Client: My target is an integrase DNA-binding domain-containing protein from Vibrionaceae, and my binder is a nanobody, numbered sequentially along its chain.

Target: MSITDKQLRAIANSNSYDGPSELNDGEGLIAKISPKANITFQYRCRFNGANKRFRIGKYPTTTLKNARQIHKRMLELRKEGRNPEIALTGETEFVTLKDCVDY

Starting nanobody: QVKLQESGGGLVQPGESLTLSCAVSVRGFSRYSFGWYRQAPGKQREMVASIIGPEFKLYLDSVKGRFTVSRDNTKNTVKLQMNSLKPEDTAIYYCNADNLLDIDGDPYWGQGTQVTVSS

Structure prediction before any mutation:
């Protein structure tokens, strides 16, 4: 079930939230919702065998439309085998210490 | 802490161009996305352009093809080139920064710069 803008507006207009802590928009795009009704879009995926979460942005500064556009870019980067955080920051990707088995 | 200072606003005629600049004081400039937002009197603030990383850019549909956002990681500046300006582009323009590595953090805002396109 996709996230709707009406759903997000209803949540953001309150000062508390007791519903599901995550809403799913498909393909790893989620809205994380705090008990204080703060809404943060994230991309959740598996990358190199580990579960990863990548920040997309905070609603309403980042709209649902913008979040979907950024998510599409993160999907492209993941399909290319790239780390979205490193690729989006412009830093050179390198093997982390946990990926280097006792060199 | 992030400090953002906009400049380059002013009064122009329709069809003219302006370049807005945002000076960013922050550690780790490259790990931020930046955006330009605008607010006209009586309207809600809206995203005009955003730059996520070195090359990924988003634009409001009504400014696409006329505006270009860019960033300079050596000078810690973000720019908005605004071409073919129209009266409906009149607004206060705000620079915005968002830490890509702070999964739950709040975005940062500048104080704004006025752009007025005479009718």
């Amino acid at each position: 079930m996709s996230i709707t803008d009406k759903q997000l507006r209803a949540i953001a207009n309150s000062n508390s939230y007791d519903g599901p802590s995550e809403l799913n928009d498909g393909e790893g795009l989620i809205a994380k919702i705090s008990p204080k009704a703060n809404i943060t879009f994230q991309y959740r995926c598996r990358f190199n065998g580990a579960n990863k979460r990548f920040r997309i942005g905070k609603y309403p500064t980042t709209t649902l439309k913008n979040a979907r556009q950024i998510h599409k870019r993160m999907l492209e980067l993941r399909k290319e085998g790239r780390n979205p955080e490193i690729a989006l920051t412009g830093e050179t990707e390198f093997v982390t210490l946990k990926d280097c088995v006792d060199y | 802490q992030v400090k953002l200072q906009e400049s380059g606003g002013g009064l122009v005629q329709p069809g003219e161009s302006l370049t807005l600049s945002c000076a960013v004081s922050v550690r780790g400039f490259s790990r931020y996305s930046f955006g330009w937002y605008r607010q006209a009197p009586g309207k809600q603030r809206e995203m005009v352009a955003s730059i996520i990383g070195p090359e990924f850019k988003l634009y409001l549909d009504s400014v696409k093809g006329r505006f270009t956002v860019s960033r300079d990681n050596t000078k810690n500046t973000v720019k908005l080139q605004m071409n073919s300006l129209k009266p409906e582009d009149t607004a206060i323009y705000y620079c915005n920064a968002d830490n890509l590595l702070d999964i739950d953090g709040d975005p940062y805002w500048g104080q704004g710069t006025q752009v007025t396109v005479s009718s």

How does it sit?

Consultant: The structures and outcomes here all come from structure prediction, with no binding measured. In CDR2, I52, F56 and L58 cover the target's helix around I70. CDR3 lies along the target's R53–R55 strand, where the binder's D98 forms a salt bridge with R55. Framework residues Y37 and W109 rest against the target's T61. Each trial is compared with the parent, the best design so far.

Client: What does G53P+F56Y+D104R do?

Consultant: It is predicted to impair binding severely. The model cannot place this variant reliably, so there are no new contacts to compare. In the parent, G53 makes a backbone hydrogen bond with the target's L88, which proline might disrupt, but any of these mutations could be responsible.

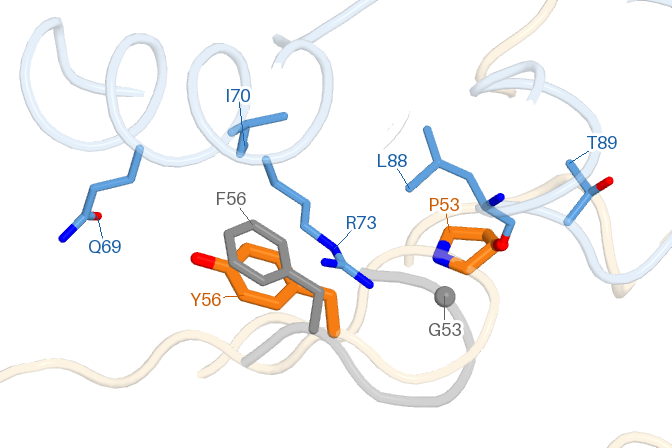
F56Y and G53P near target Q69, I70, R73 and L88, with old side chains gray, new ones orange and target residues blue. Each close-up shows one of several predicted models, with close polar atoms joined by dashes; the text counts only contacts that most of the models share.

Client: And Y32F+L58F+I103P?

Consultant: Predicted binding is much weaker. The nanobody shifts, and F58 keeps the target's N66 but leaves Q69 and I70. P103 gives up the target's Q42, R53 and F54, lying against T40 and R55 instead. Position 32 has no lasting contact either way, and the mutations' effects cannot be separated.

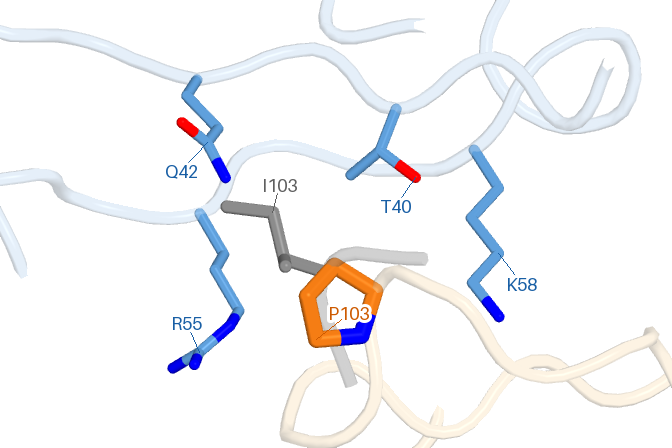
I103P near target T40, Q42 and R55, with the old binder laid onto the new pose.

Client: What about I52M+G53K+L58Q?

Consultant: That is far less likely to bind, by the model, which finds no dependable arrangement. Glutamine would put a polar group where L58 covers the target's I70, and lysine would add bulk beside the target's L88. Either might contribute.

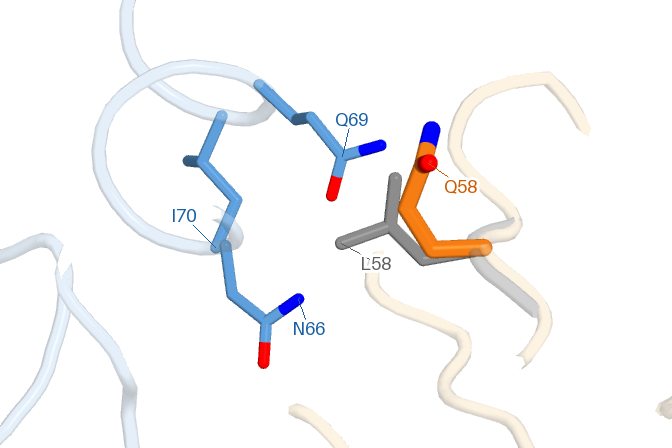
L58Q near target N66, Q69 and I70, with the variant laid onto the earlier pose.

Client: Suppose I52M comes alone?

Consultant: It is expected to reduce affinity. Methionine keeps the target's I70 but trades L88 for I56. The nanobody moves, separating its I103 from the target's F54 and its P107 from T61. In this parent, the longer side chain seems to fit at CDR3's expense.

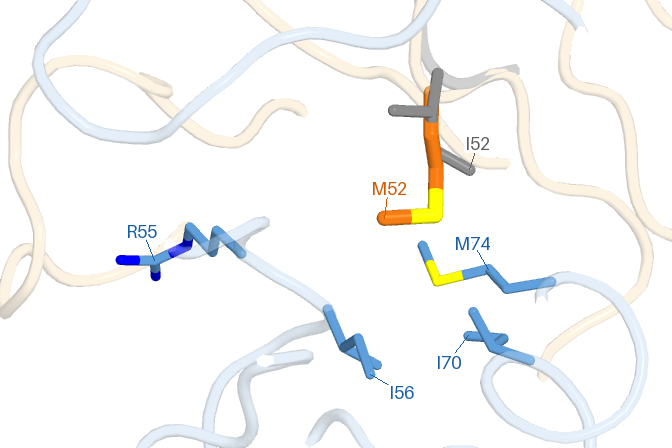
I52M near target I56, I70 and M74, with the old binder laid onto the new pose.

Client: How does I52L+L101P fare?

Consultant: Predicted binding is far weaker, and the placement is uncertain. In the parent, I52 touches the target's I70 and L88, and L101 touches E85. Proline could distort CDR3, though the reshaped side chain at 52 may matter too.

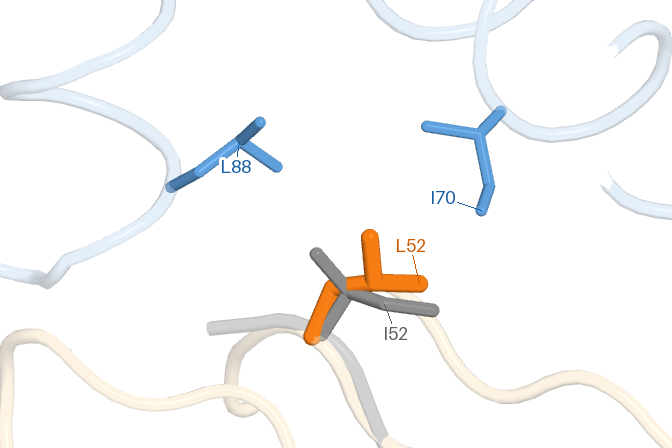
I52L near target I70 and L88, with the variant laid onto the earlier pose.

Client: What happens with D98N+I103P?

Consultant: This pair is predicted to improve binding and becomes the parent. N98 replaces the salt bridge to the target's R55 with a hydrogen bond. P103 sits against the target's Q42 and R53, its backbone bonding to Q42 and R55. The binder's L100 gains a backbone pairing with R55 and L101 reaches the target's F54, although G53 loses its bond to L88. Proline may hold the loop in a shape that suits the strand.

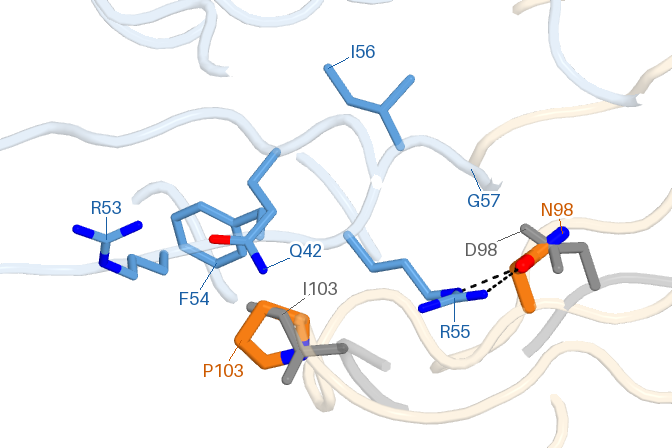
I103P and D98N beside target Q42, R53, F54 and R55.

Client: And S33R+P54R+P107G?

Consultant: These are expected to enhance affinity, so all are carried forward. S33 had no lasting contact, whereas arginine in this CDR1 position lies against the target's I70 and hydrogen-bonds to the I56 backbone. The binder's R54 loses proline's contact with the target's G90, and position 107 remains marginal. Elsewhere, the binder's D104 gains a salt bridge to the target's R53, while I52 leaves I70. R33 is a plausible contributor, but is not isolated.

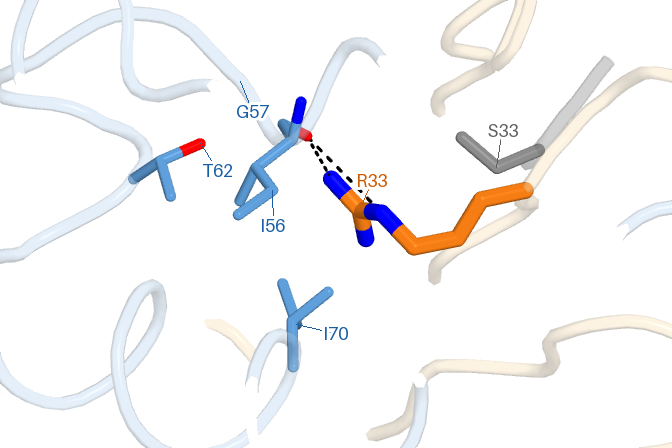
S33R near target I56, G57, T62 and I70.

Client: What comes of R33Q+F56L+L100I?

Consultant: Predicted binding is much weaker. Q33 makes none of arginine's contacts, and the binder's D104 loses its bridge to the target's R53. The binder's L56 still touches the target's R73 and L77, and I100 keeps the backbone pairing with R55. That makes the shorter side chain at 33 a suspect, without clearing the others.

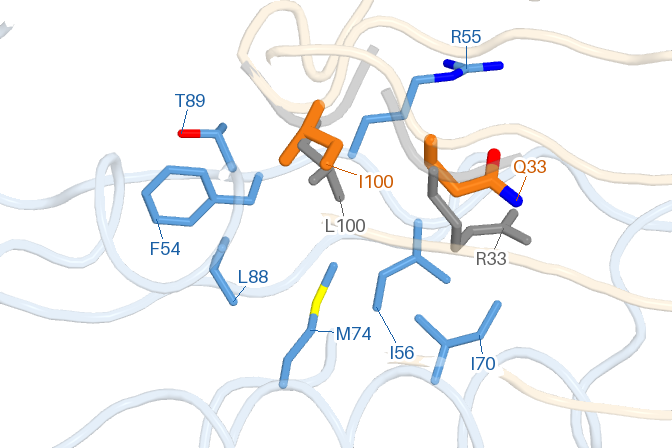
L100I and R33Q near target F54, R55, I56 and I70.

Client: What about R33L+N99D?

Consultant: The pair is predicted to impair binding. Leucine still covers the target's I70 but cannot hydrogen-bond to the I56 backbone, and the binder's R31 loses a salt bridge with the target's E91. Position 99 only grazes the target's R55, before and after. Position 33 probably needs a polar tip as well as reach.

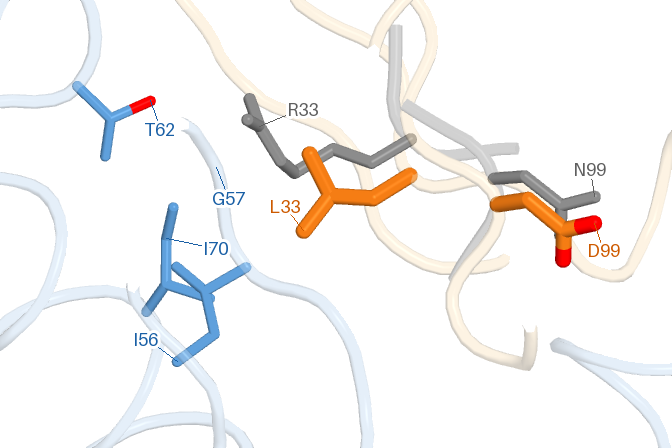
R33L and N99D, with target I56, G57, T62 and I70.

Client: And G105Q?

Consultant: It is less likely to bind, by the model. The backbone bond to the target's R55 survives, but neighbouring D104 loses its hydrogen bond to the target's Q42. Glycine may allow a turn that glutamine strains, though the contacts explain this only partly.

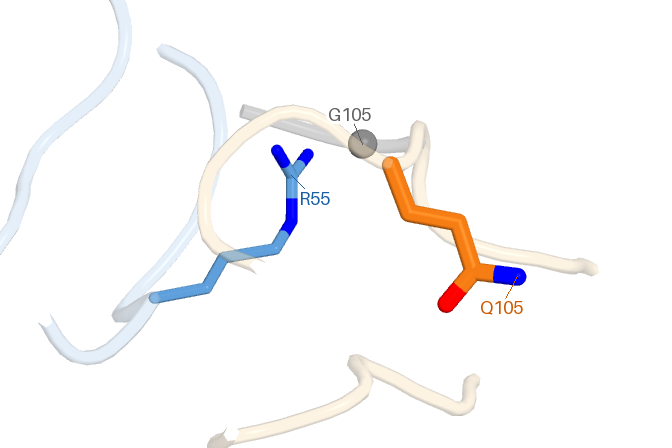
G105Q beside target R55.

Client: How about S30D+D104Y?

Consultant: Predicted binding is weaker. D30 loses serine's hydrogen bond to the target's E91, whose charge may repel it, and the binder's R31 loses its bridge there too. Tyrosine still hydrogen-bonds to the target's R53, but gives up aspartate's salt bridges to K32 and R53 and its bond to Q42. Both mutations plausibly worsen the charge match.

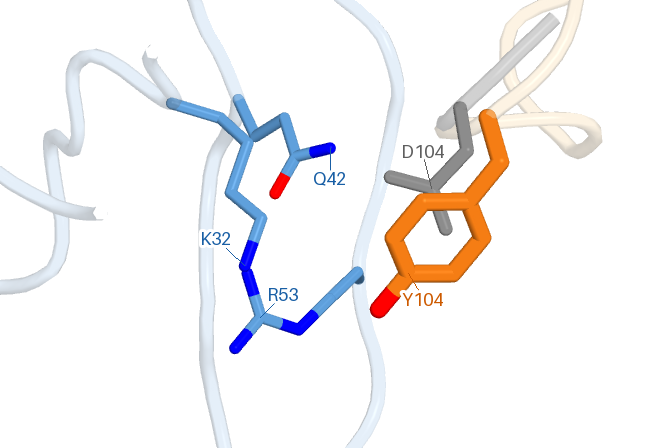
D104Y near target K32, Q42 and R53.

Client: What does I52M do in the current parent?

Consultant: Here it is predicted to improve binding, and it is kept. Isoleucine in this parent touches only the target's L77, whereas methionine nestles against I70, R73 and M74. The binder's Y37 also gains a hydrogen bond to the target's T61 backbone. The intervening mutations appear to have left room that a long, flexible side chain can fill, which would explain the reversal.

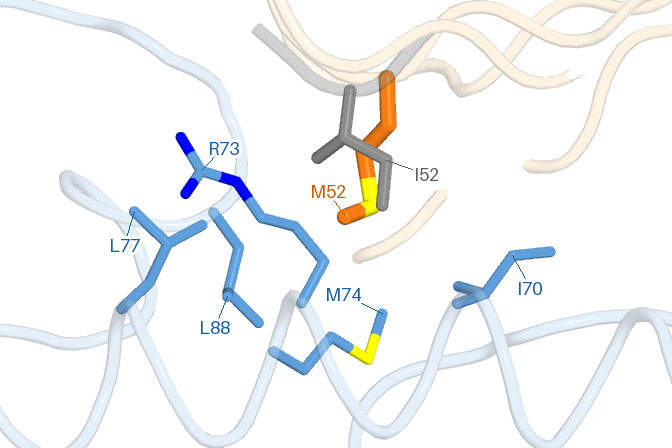
I52M among target I70, R73, M74 and L77.

Client: And reverting with N98D?

Consultant: Predicted binding is essentially unchanged, so N98 stays. Aspartate restores the salt bridge to the target's R55, while the binder's Y37 loses its bond to the T61 backbone. Either residue seems to suit R55, hinting that proline mattered more in D98N+I103P, although the parent has since changed.

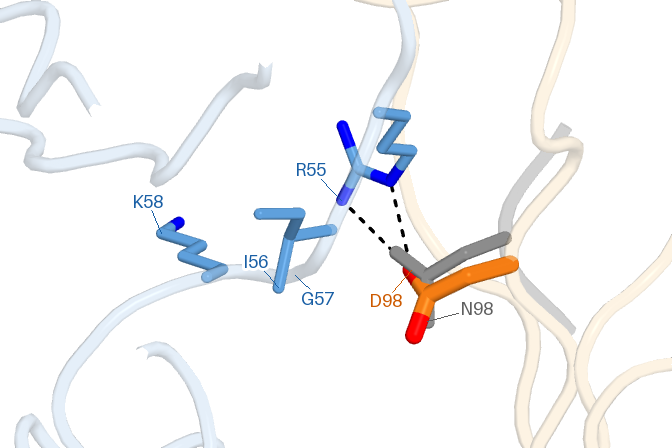
N98D near target R55, I56, G57 and K58.

Client: What about L101S?

Consultant: It is expected to reduce affinity. Leucine lies against the target's F54, E85 and T89, while serine holds on to none of them. The small, polar side chain probably leaves that patch uncovered.

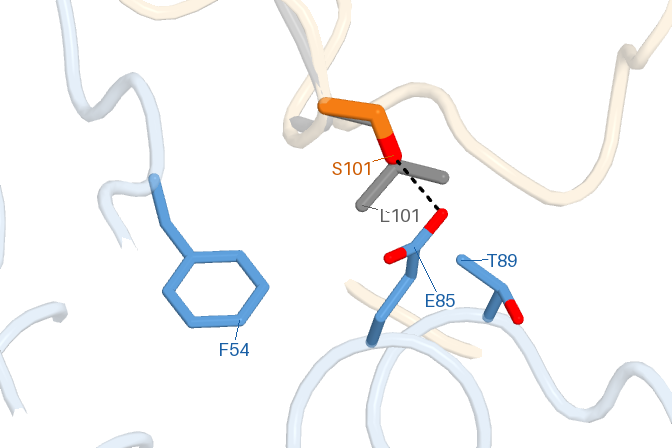
L101S near target F54, E85 and T89.

Client: How does N99Y+D102L+D106M fare?

Consultant: It is much less likely to bind, by the model. All these positions only brushed the target's R55. L102 now bonds to it through its backbone, while Y99 and M106 find no steady partner. The nanobody shifts, taking its S30, R31 and R33 off the target's E91, T89 and I70, respectively. The original polar residues may help shape CDR3.

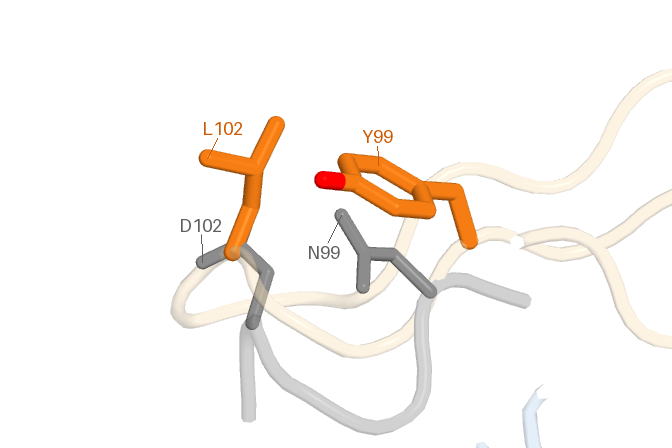
D102L and N99Y, with no target residue close enough to be drawn.

Client: And L100F+P103Q?

Consultant: They are predicted to impair binding greatly. F100 reaches the target's M74 and E85 but loses the backbone pairing with R55. Q103 abandons proline's contacts with the target's Q42, R53 and F54, and the nanobody is displaced. Extra bulk, lost rigidity or both may pull CDR3 from the strand.

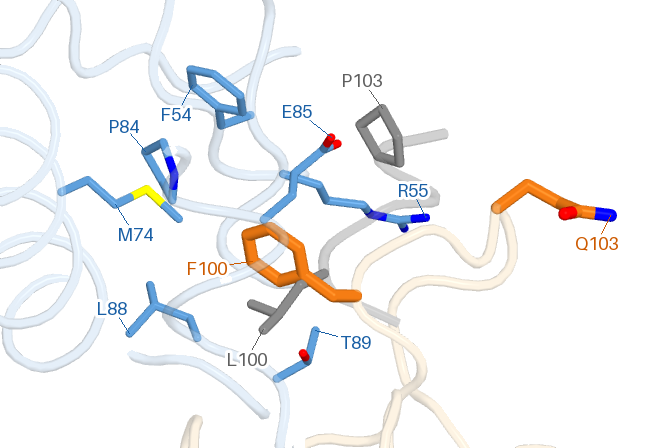
L100F and P103Q, with target F54, R55, M74 and E85.

Client: What does L101E do?

Consultant: Predicted binding is weaker. Glutamate loses leucine's contacts with the target's F54 and T89 and puts a negative charge beside the target's E85. Together with the serine result, this suggests a need for a hydrophobic side chain.

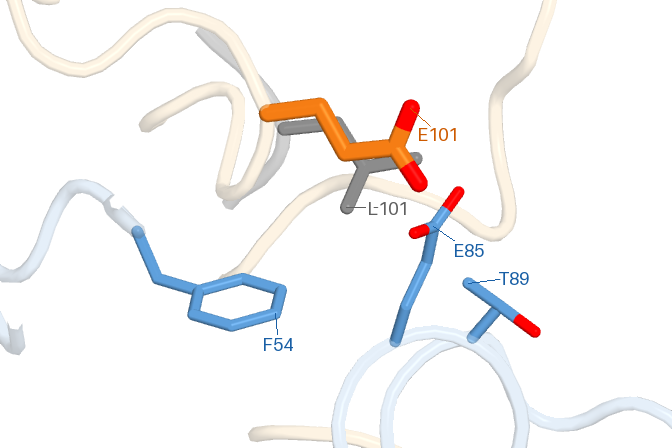
L101E near target F54, E85 and T89.

Client: Which design is best overall, and what does this target want?

Consultant: It carries S33R+I52M+P54R+D98N+I103P+P107G. Its predicted binding is far stronger than the starting design's, and its interface is modelled with confidence.

Final nanobody: QVKLQESGGGLVQPGESLTLSCAVSVRGFSRYRFGWYRQAPGKQREMVASIMGREFKLYLDSVKGRFTVSRDNTKNTVKLQMNSLKPEDTAIYYCNANNLLDPDGDGYWGQGTQVTVSS

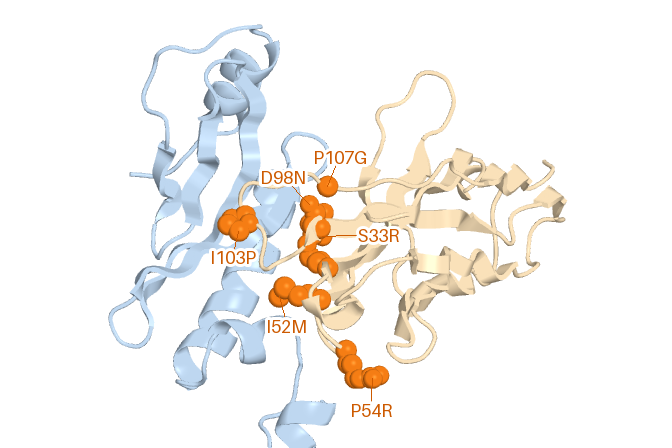
The final complex, with the target pale blue, the binder pale orange and side chains that differ from the start as orange spheres.

Consultant: The predictions favor a CDR3 fitted closely to the target's R53–R55 strand, with L100 pairing to its backbone, hydrophobic L101 over the target's F54, proline at 103 and glycine at 105. Aspartate at 104 complements the target's R53, and either asparagine or aspartate at 98 suits R55.

Around the target's I70, they favor the binder's F56 and L58, arginine at 33 to reach the target's I56 backbone, and methionine at 52 once the other retained mutations are present. The binder's S30 bonds to the target's E91, while Y37 and W109 cover T61.

They disfavor small or acidic residues at 101 and, on evidence from combined mutations only, shorter side chains at 33, acid near the target's E91 and bulky replacements in CDR3.